Scientist: The target is 5-formyltetrahydrofolate cyclo-ligase from Bacillaceae.

Target sequence: MEKTELRKDIIHRLNNLSLSERDRIEQSLTEHLVTSDIWKQSEVIGITVSHGMEWNTRSIIEKAWQEGKTVCVPKCWPRERQLDFRIIDYFNQLESVYYNLWEPKPDETGKVMKNIIELLVVPGLLFDKNGYRIGFGGGYYDRFLIDFPNLKLSLAANRQIAEELPVEPFDIPVDEIITESGFIERGGS

Starting binder sequence: RRRRRRRRSRRSRRRLRYLMRRLEELLRRKDAGGATYEDIYDFVEQYRDEDDDAGDELMAVYWRLF

Co-folded model of the target and the binder:
């Protein structure tokens, strides 16, 4: 199955989740993450401000702040196809850059270098047990990850885990995936 | 690349405004119950392989909406 068909299939399946099912999954993903040793040992977190079909990250961001962690969220630069991560201390440092899409205000937030982010929570639509993923196809995280030196982790529902994904040369896998069942046991990668 | 980028930039700005308006209409319909994320995916997929600034900007917004 081609990537376009794989994406459409998972978007359909995620769209069919009830609100109660989504809520249960989100709570489980959050709990597994914030009680993990990886989370406890990380002081600087890179994470999206969730939107649309993404698993809710606002609770995770709030928990990070409650624990005194630094939170960085991405600003997209479409022409350069690049992500800047910028520190936010409050959600009011976000601005709407398009219909319900929120990014950090550049004049109120500081940019961070990649190596400062100790744990990066990487979004995706489909994952395999080796940590490879299919995203929405913009390639922003794929480019960001090329020289990202620290821990990469994704949050996924069990239904987002595929047996095998089409992997291209130089694709960068994440290091860990958390599902509602906990951390996925890595395959033989 | 500079000449190609300048020419694409003019044409792409018009297309970008049109495409972003259309995408916003779909998003509003989705919030009102008249469209789905599949409809939005189908719309954006038409432009995924377009090699111009409008396609690039559409994809930049799209991946953040999901």
């Amino acid at each position: 199955m081609e990537k376009t068909e794989l994406r459409k299939d998972i978007i359909h399946r995620l769209n069919n989740l009830s609100l109660s099912e989504r809520d249960r999954i989100e709570q489980s993903l959050t709990e597994h993450l914030v009680t993990s040793d990886i989370w406890k040992q990380s002081e600087v977190i890179g994470i999206t401000v969730s939107h649309g079909m993404e698993w809710n990250t606002r609770s995770i961001i709030e928990k990070a702040w409650q624990e005194g962690k630094t939170v960085c969220v991405p600003k997209c630069w479409p022409r350069e196809r690049q992500l800047d991560f910028r520190i936010i201390d409050y959600f009011n440092q976000l601005e709407s850059v398009y219909y319900n899409l929120w990014e950090p205000k550049p004049d109120e937030t500081g940019k961070v270098m990649k190596n400062i982010i100790e744990l990066l929570v990487v979004p995706g639509l489909l994952f395999d047990k080796n940590g490879y993923r299919i995203g929405f196809g913009g390639g922003y995280y794929d480019r960001f990850l090329i020289d990202f030196p620290n821990l990469k982790l994704s949050l996924a529902a069990n239904r987002q885990i595929a047996e095998e994904l089409p992997v291209e040369p130089f694709d960068i896998p994440v290091d860990e995936i958390i599902t509602e069942s906990g951390f996925i046991e890595r395959g033989g990668s | 690349r500079r000449r190609r980028r300048r020419r694409r930039s003019r044409r792409s700005r018009r297309r970008l405004r049109y495409l972003m308006r259309r995408l916003e209409e779909l998003l509003r319909r989705k919030d009102a119950g008249g469209a789905t994320y599949e409809d939005i995916y189908d719309f954006v997929e038409q432009y995924r392989d377009e090699d111009d600034d409008a396609g690039d900007e559409l994809m930049a917004v799209y991946w953040r909406l999901f």

Colleague: All structures and binding effects here are inferred by computation, not measured.

Scientist: What does E38V do, in the binder's second helix?

Colleague: It is predicted to be harmless, with no real gain. The glutamate hydrogen-bonds to the target's H12. Valine gives up that bond but rests against K8, I11 and H12, apparently an even trade. We keep the starting design.

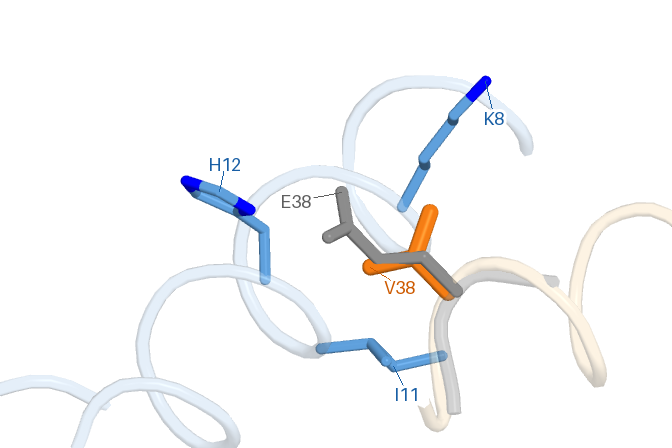
E38V beside target K8, I11 and H12, with the old side chain gray, the new one orange and target residues blue. Here and below, any dashes link polar atoms that lie close in one sampled model; the description keeps to bonds found in a majority of the models.

Scientist: What about Y41R+A60D+R64A+F66I?

Colleague: That design is far less likely to bind, by the model, and has no reliable placement on the target. In the starting binder, Y41 lies against the target's T4, R7, K8 and I11, A60 meets P78 and Y140, R64 forms a salt bridge with E103, and F66 touches M53 and F136. With all these disturbed together, no single replacement can be blamed.

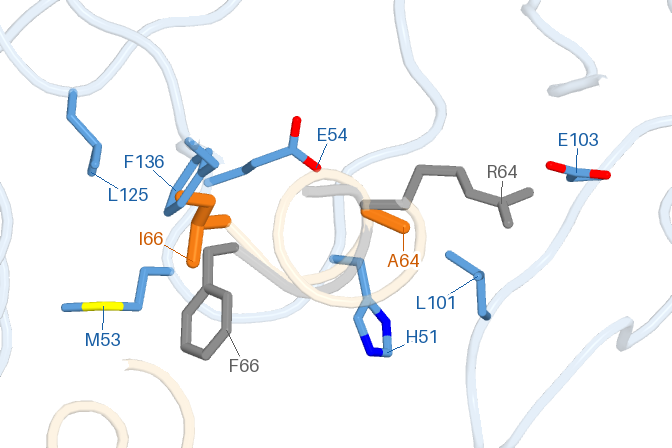
F66I and R64A laid onto the earlier pose, near target M53, E103 and F136.

Scientist: And L65R, at the end of the third helix?

Colleague: Predicted binding is about unchanged. Leucine simply touches the target's H51, while arginine also reaches T48 and hydrogen-bonds to H51 and the W102 backbone. However, binder W63 loses contact with Y140 and Y141, which may offset those gains. Leucine stays.

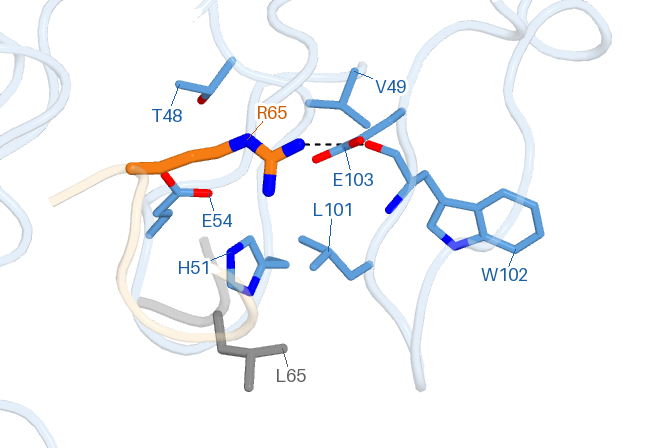
L65R near target T48, H51 and W102, with the old binder laid onto the new pose.

Scientist: How does E45D+F66Q fare?

Colleague: It is predicted to impair binding. The shorter aspartate loses the binder's hydrogen bond to target T4 and hardly reaches that residue. At the binder's tail, Q66 makes backbone hydrogen bonds with M53 and E54, but replaces an aromatic ring that sat against M53 and F136. A polar side chain may suit those greasy neighbours poorly, though either replacement could be responsible.

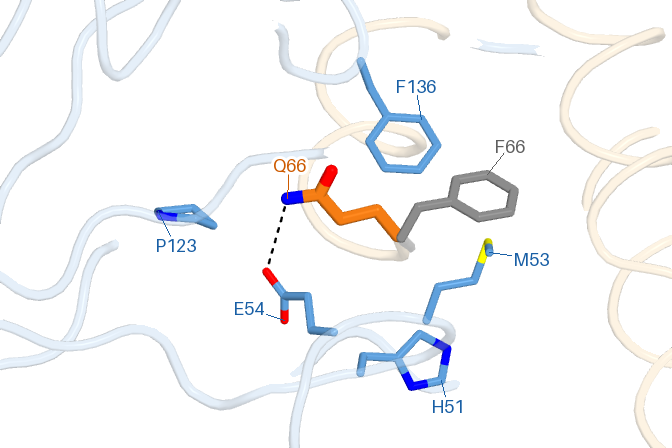
F66Q with target M53, E54 and F136.

Scientist: What happens with W63V+R64Q?

Colleague: The pair is predicted to be neutral. Valine keeps tryptophan's contacts with the target's F136 and Y140, but not L83 or Y141. Glutamine turns the salt bridge with E103 into a hydrogen bond, and binder F66 gains contact with I11. Neither large side chain seems indispensable, but the starting design remains the best design so far.

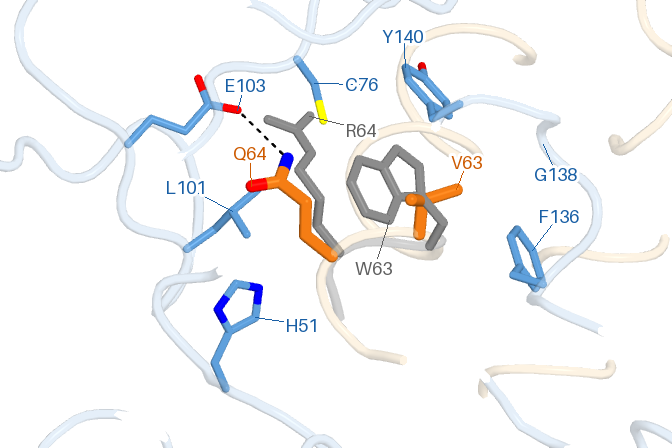
W63V and R64Q near target E103, F136 and Y140.

Scientist: And Y37Q+E45K+R48Q+A60G?

Colleague: This is predicted to bind much worse, with no dependable bound structure. It removes the tyrosine against the target's G52 and M53, and the side chains hydrogen-bonding to T4 and the F136 backbone. Glycine also takes away the methyl group facing P78 and could loosen the third helix. Their separate effects are unknown.

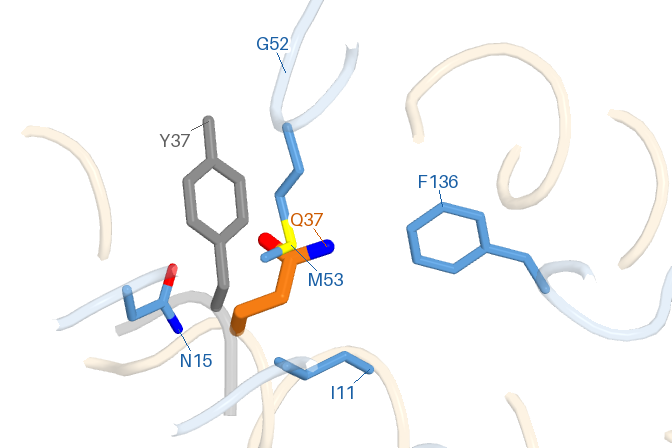
Y37Q with target N15, G52 and M53.

Scientist: What comes of M20R+Y41S+Y62L+L65H?

Colleague: The model makes it less likely to bind. Binder positions 20, 62 and 65 keep their partners, Y98, F136 and H51 respectively. Serine 41 touches F136 but abandons the tyrosine's contacts with T4, R7, K8 and I11. That makes Y41S a plausible cause, though it isn't isolated.

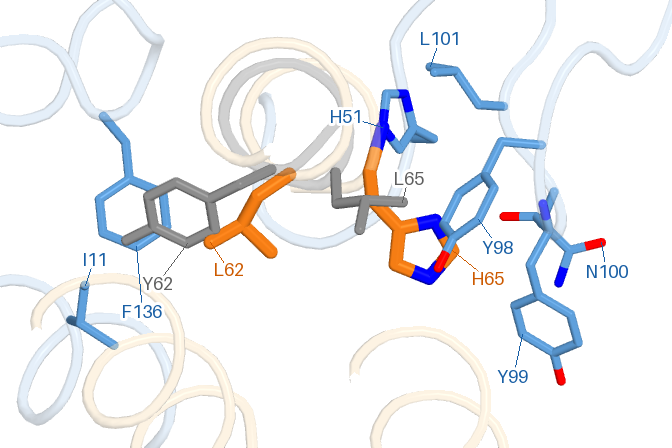
L65H and Y62L near target H51 and F136.

Scientist: How about L27V+R28G+R48Q+E57L?

Colleague: It is predicted to be very harmful, and the model cannot settle on a complex. In the first helix, binder L27 contacts the target's Y98 and Y99, and R28 lies along Y99. Shortening both could strip cover from those rings. The replacements also disturb R48's bond to the F136 backbone and E57's contact with P78, so the cause is uncertain.

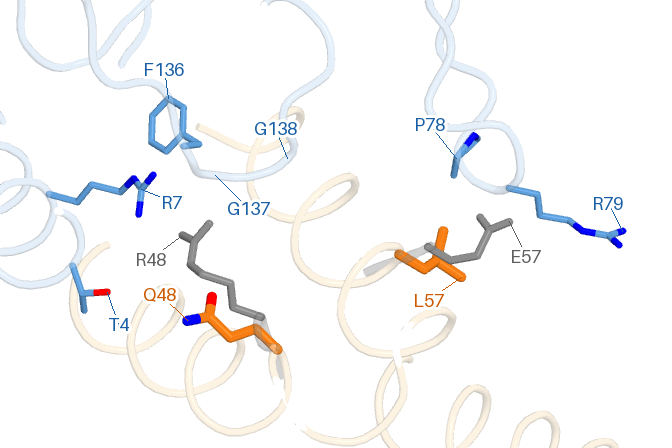
R48Q and E57L near target R7, P78 and F136.

Scientist: What about R28Y+E45R+E57R+A60S?

Colleague: That one is much less likely to bind, by the model, and its position on the target is unresolved. The original residues touch the target's Y99, T4, P78 and Y140. Turning glutamates into arginines may bring repulsion, since R7 and K8 lie near T4, and R79 lies beside P78. Without a trustworthy structure, that is only an inference.

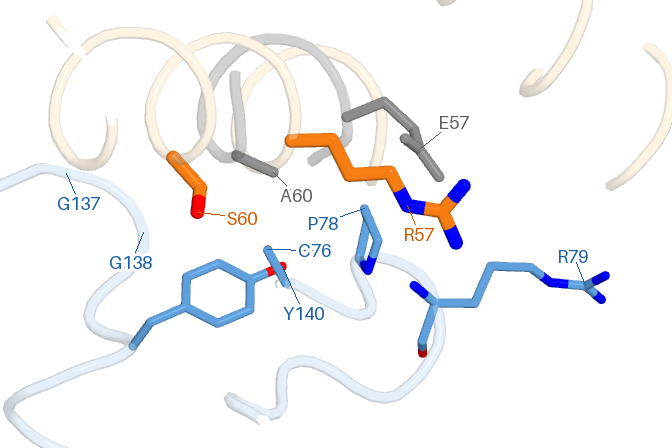
A60S and E57R near target P78, R79 and Y140.

Scientist: And R4A+L27M+M59D+W63E?

Colleague: This design is predicted to bind better. Binder M59 only touched G137, whereas aspartate forms a salt bridge with the target's R81. Methionine 27 keeps Y98 and Y99 and adds L101. Glutamate 63 lies against C76, Y140 and Y141, giving up tryptophan's L83 and F136 contacts, while position 4 has no stable contact either way. The new charge pairing is an appealing explanation, but the credit belongs to the group. It all carries forward as the best design so far.

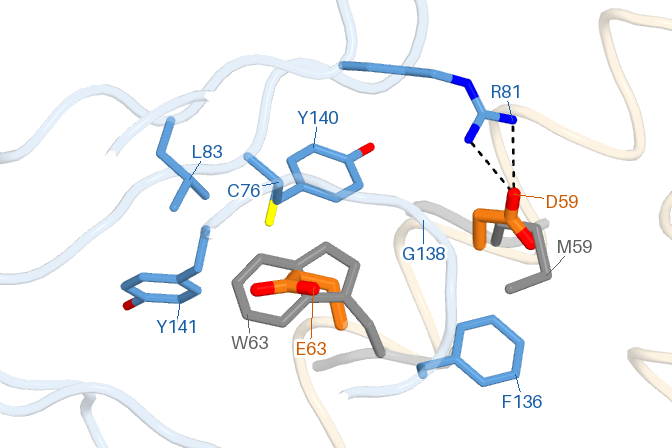
W63E and M59D near target R81, Y140 and Y141.

Scientist: What does Y62G do on that background?

Colleague: It is predicted to improve binding, and we keep it. Tyrosine leaned on the target's F136, which glycine scarcely reaches. Elsewhere, binder E24, Y37 and E57 gain hydrogen bonds to Y99, G52 and Y98 respectively, while the first helix loses some hold on Y98. Removing the ring may let the binder settle differently, but the local contacts don't explain the gain.

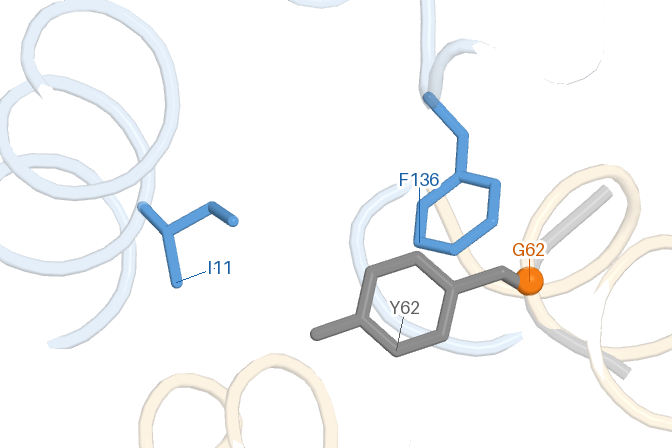
Y62G with target I11 and F136.

Scientist: And E38V+V61I?

Colleague: Together they are predicted to be helpful, giving a new best design so far. Binder E38 now only grazes the target's K8, I11 and H12, and valine sits firmly against them. Isoleucine 61 keeps valine's partners, Y98 and L101, with a little more nonpolar bulk, and the first helix regains its backbone bonds to Y98. E38V was neutral alone, but in a different background, so we can't assign the gain to either replacement.

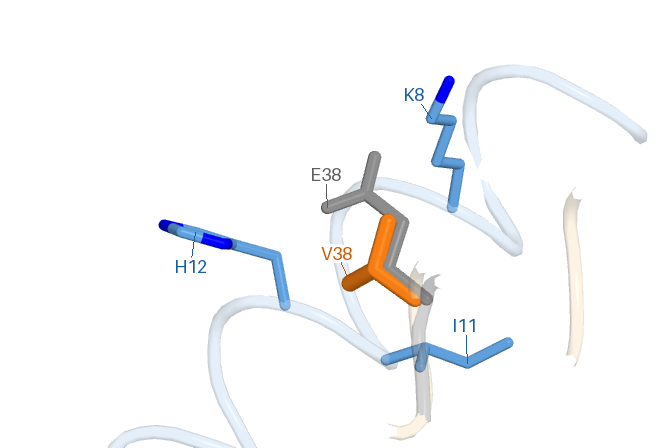
E38V beside target K8, I11 and H12.

Scientist: How does M27I+D31I+D59S+F66V fare?

Colleague: It is predicted to impair binding severely, leaving no credible bound arrangement. It removes the side chains that hydrogen-bond to the target's Y99 and pair with R81, and alters the one against Y98 and Y99. It also shrinks binder F66, which by now nestles among I11, M53, L125 and F136. Any of these could matter.

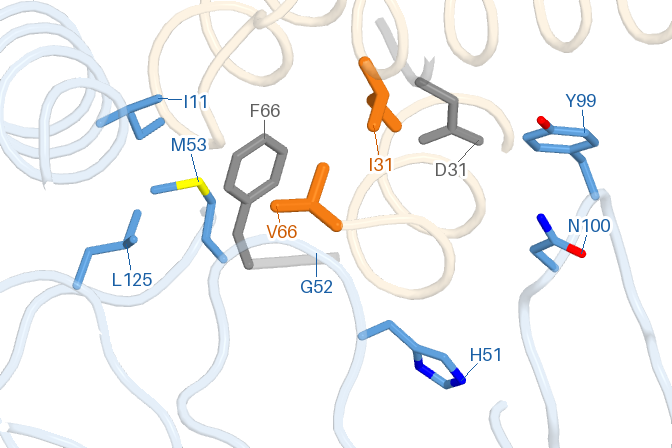
F66V and D31I laid onto the earlier pose, near target I11, M53, Y99 and L125.

Scientist: What about L58M, in the third helix?

Colleague: It is predicted to be harmless but no improvement, so leucine stays. Either side chain only brushes the target's F136, which probably explains the indifference. Elsewhere, binder D53 gains a salt bridge with R79 while other contacts slip.

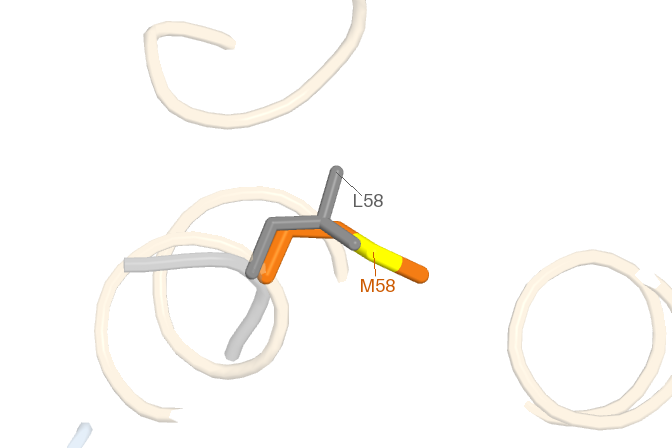
L58M, with no target residue close enough to be drawn.

Scientist: And M27Y+V44I+A60N+L65I?

Colleague: The model predicts worse binding. Tyrosine 27 adds a hydrogen bond to the target's H51, asparagine 60 adds one to Y140, and position 44 stays against F136. But isoleucine 65 loses L101, binder E57 leaves P78, and E63 leaves C76 and Y141. The new bonds may not make up for a poorer fit along the third helix.

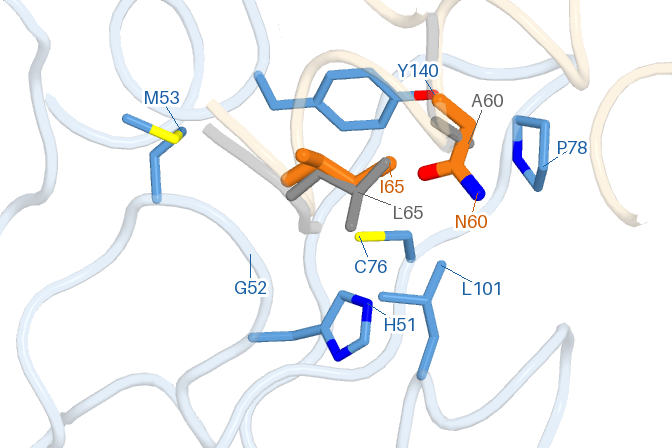
L65I and A60N near target M53, P78, L101 and Y140.

Scientist: What happens with Y41K?

Colleague: It is predicted to be harmful. Lysine still reaches the target's R7, K8, I11 and F136, losing only T4. That contact also disappears in neutral designs, so chemistry is the likelier reason: a flexible, positive side chain replaces a broad ring beside positive and hydrophobic residues. This fits the earlier designs carrying arginine or serine here, which also lacked the ring.

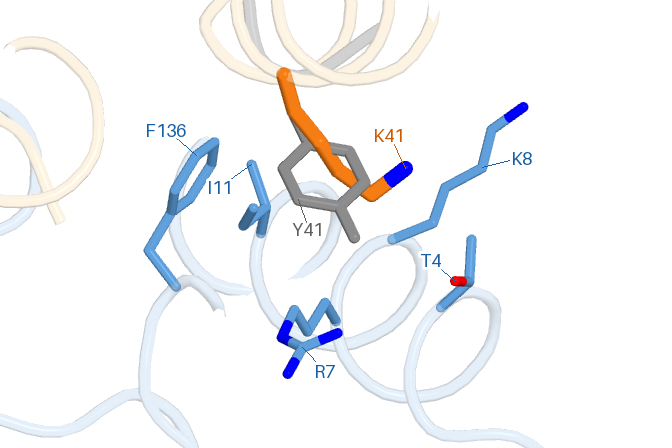
Y41K with target T4, R7, K8, I11 and F136.

Scientist: How about D31M+Y37W+G62V+L65N?

Colleague: That design is predicted to bind far worse, and no convincing complex emerges. Methionine cannot reproduce aspartate's hydrogen bond to the target's Y99, and tryptophan enlarges the ring against G52 and M53. Valine restores bulk near F136, and asparagine puts a polar group where leucine met L101. We can't separate their contributions.

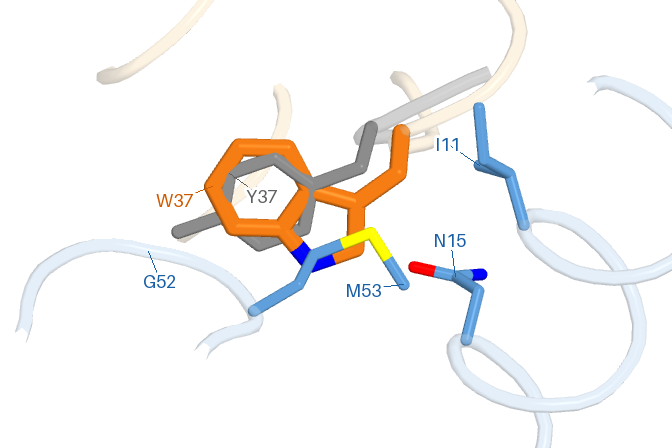
Y37W near target N15, G52 and M53.

Scientist: And Y37W+R64M?

Colleague: Predicted binding stays about level, so neither is kept. Tryptophan retains the target's G52 and M53 and adds N15, including a hydrogen bond through the binder's backbone. Methionine still touches V97, L101 and E103, but loses the salt bridge and the links to H51 and C76. The effects may cancel, but Y37W seems unlikely to explain the previous design's collapse by itself.

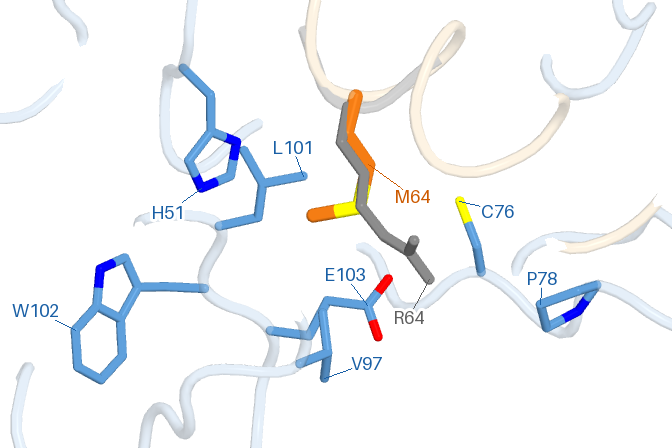
R64M with target V97, L101 and E103.

Scientist: Which design comes out best overall?

Colleague: The one carrying R4A+L27M+E38V+M59D+V61I+Y62G+W63E. It is predicted to bind far better than the starting design, with a confidently modelled interface.

Final binder sequence: RRRARRRRSRRSRRRLRYLMRRLEELMRRKDAGGATYVDIYDFVEQYRDEDDDAGDELDAIGERLF

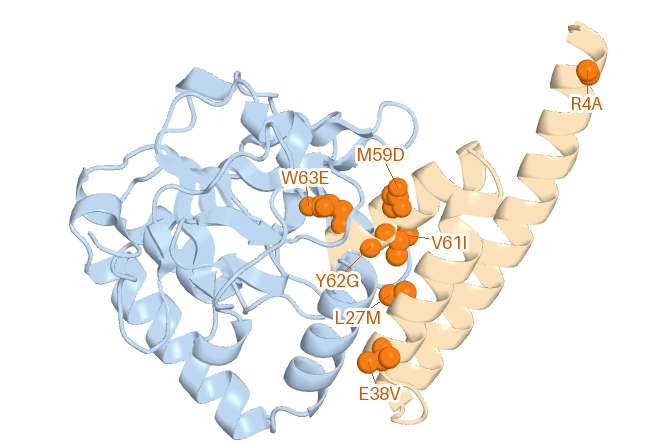
The final complex, with the target pale blue, the binder pale orange and side chains that differ from the start as orange spheres.

Scientist: So what does this target want from a binder?

Colleague: The predictions favor nonpolar cover for its hydrophobic patches, with charges matched to their neighbours. The first helix surrounds the target's Y98 and Y99, using M20, L23, E24, M27 and R28, with D31 supplying a hydrogen bond. The second offers an aromatic ring at 37 to G52 and M53, and V38 and Y41 to the surface around I11, while D42 pairs with K8. The ring at 41 has direct support from a single replacement.

Along the third helix, the predictions favor acidic residues at 56 and 59 for the target's R81, I61 against Y98 and L101, and glycine over tyrosine at 62. The terminal F66 fits among I11, M53, L125 and F136. Positions 58, 63, 64 and 65 tolerate some variety, and even R64's salt bridge with E103 appears dispensable.

They disfavor a positive charge at 41. Every design replacing A60 or F66 is also predicted to bind worse, though always with other replacements present, so keeping a small residue at 60 and a ring at 66 is the cautious choice. Extra hydrogen bonds alone are no assurance of better predicted binding.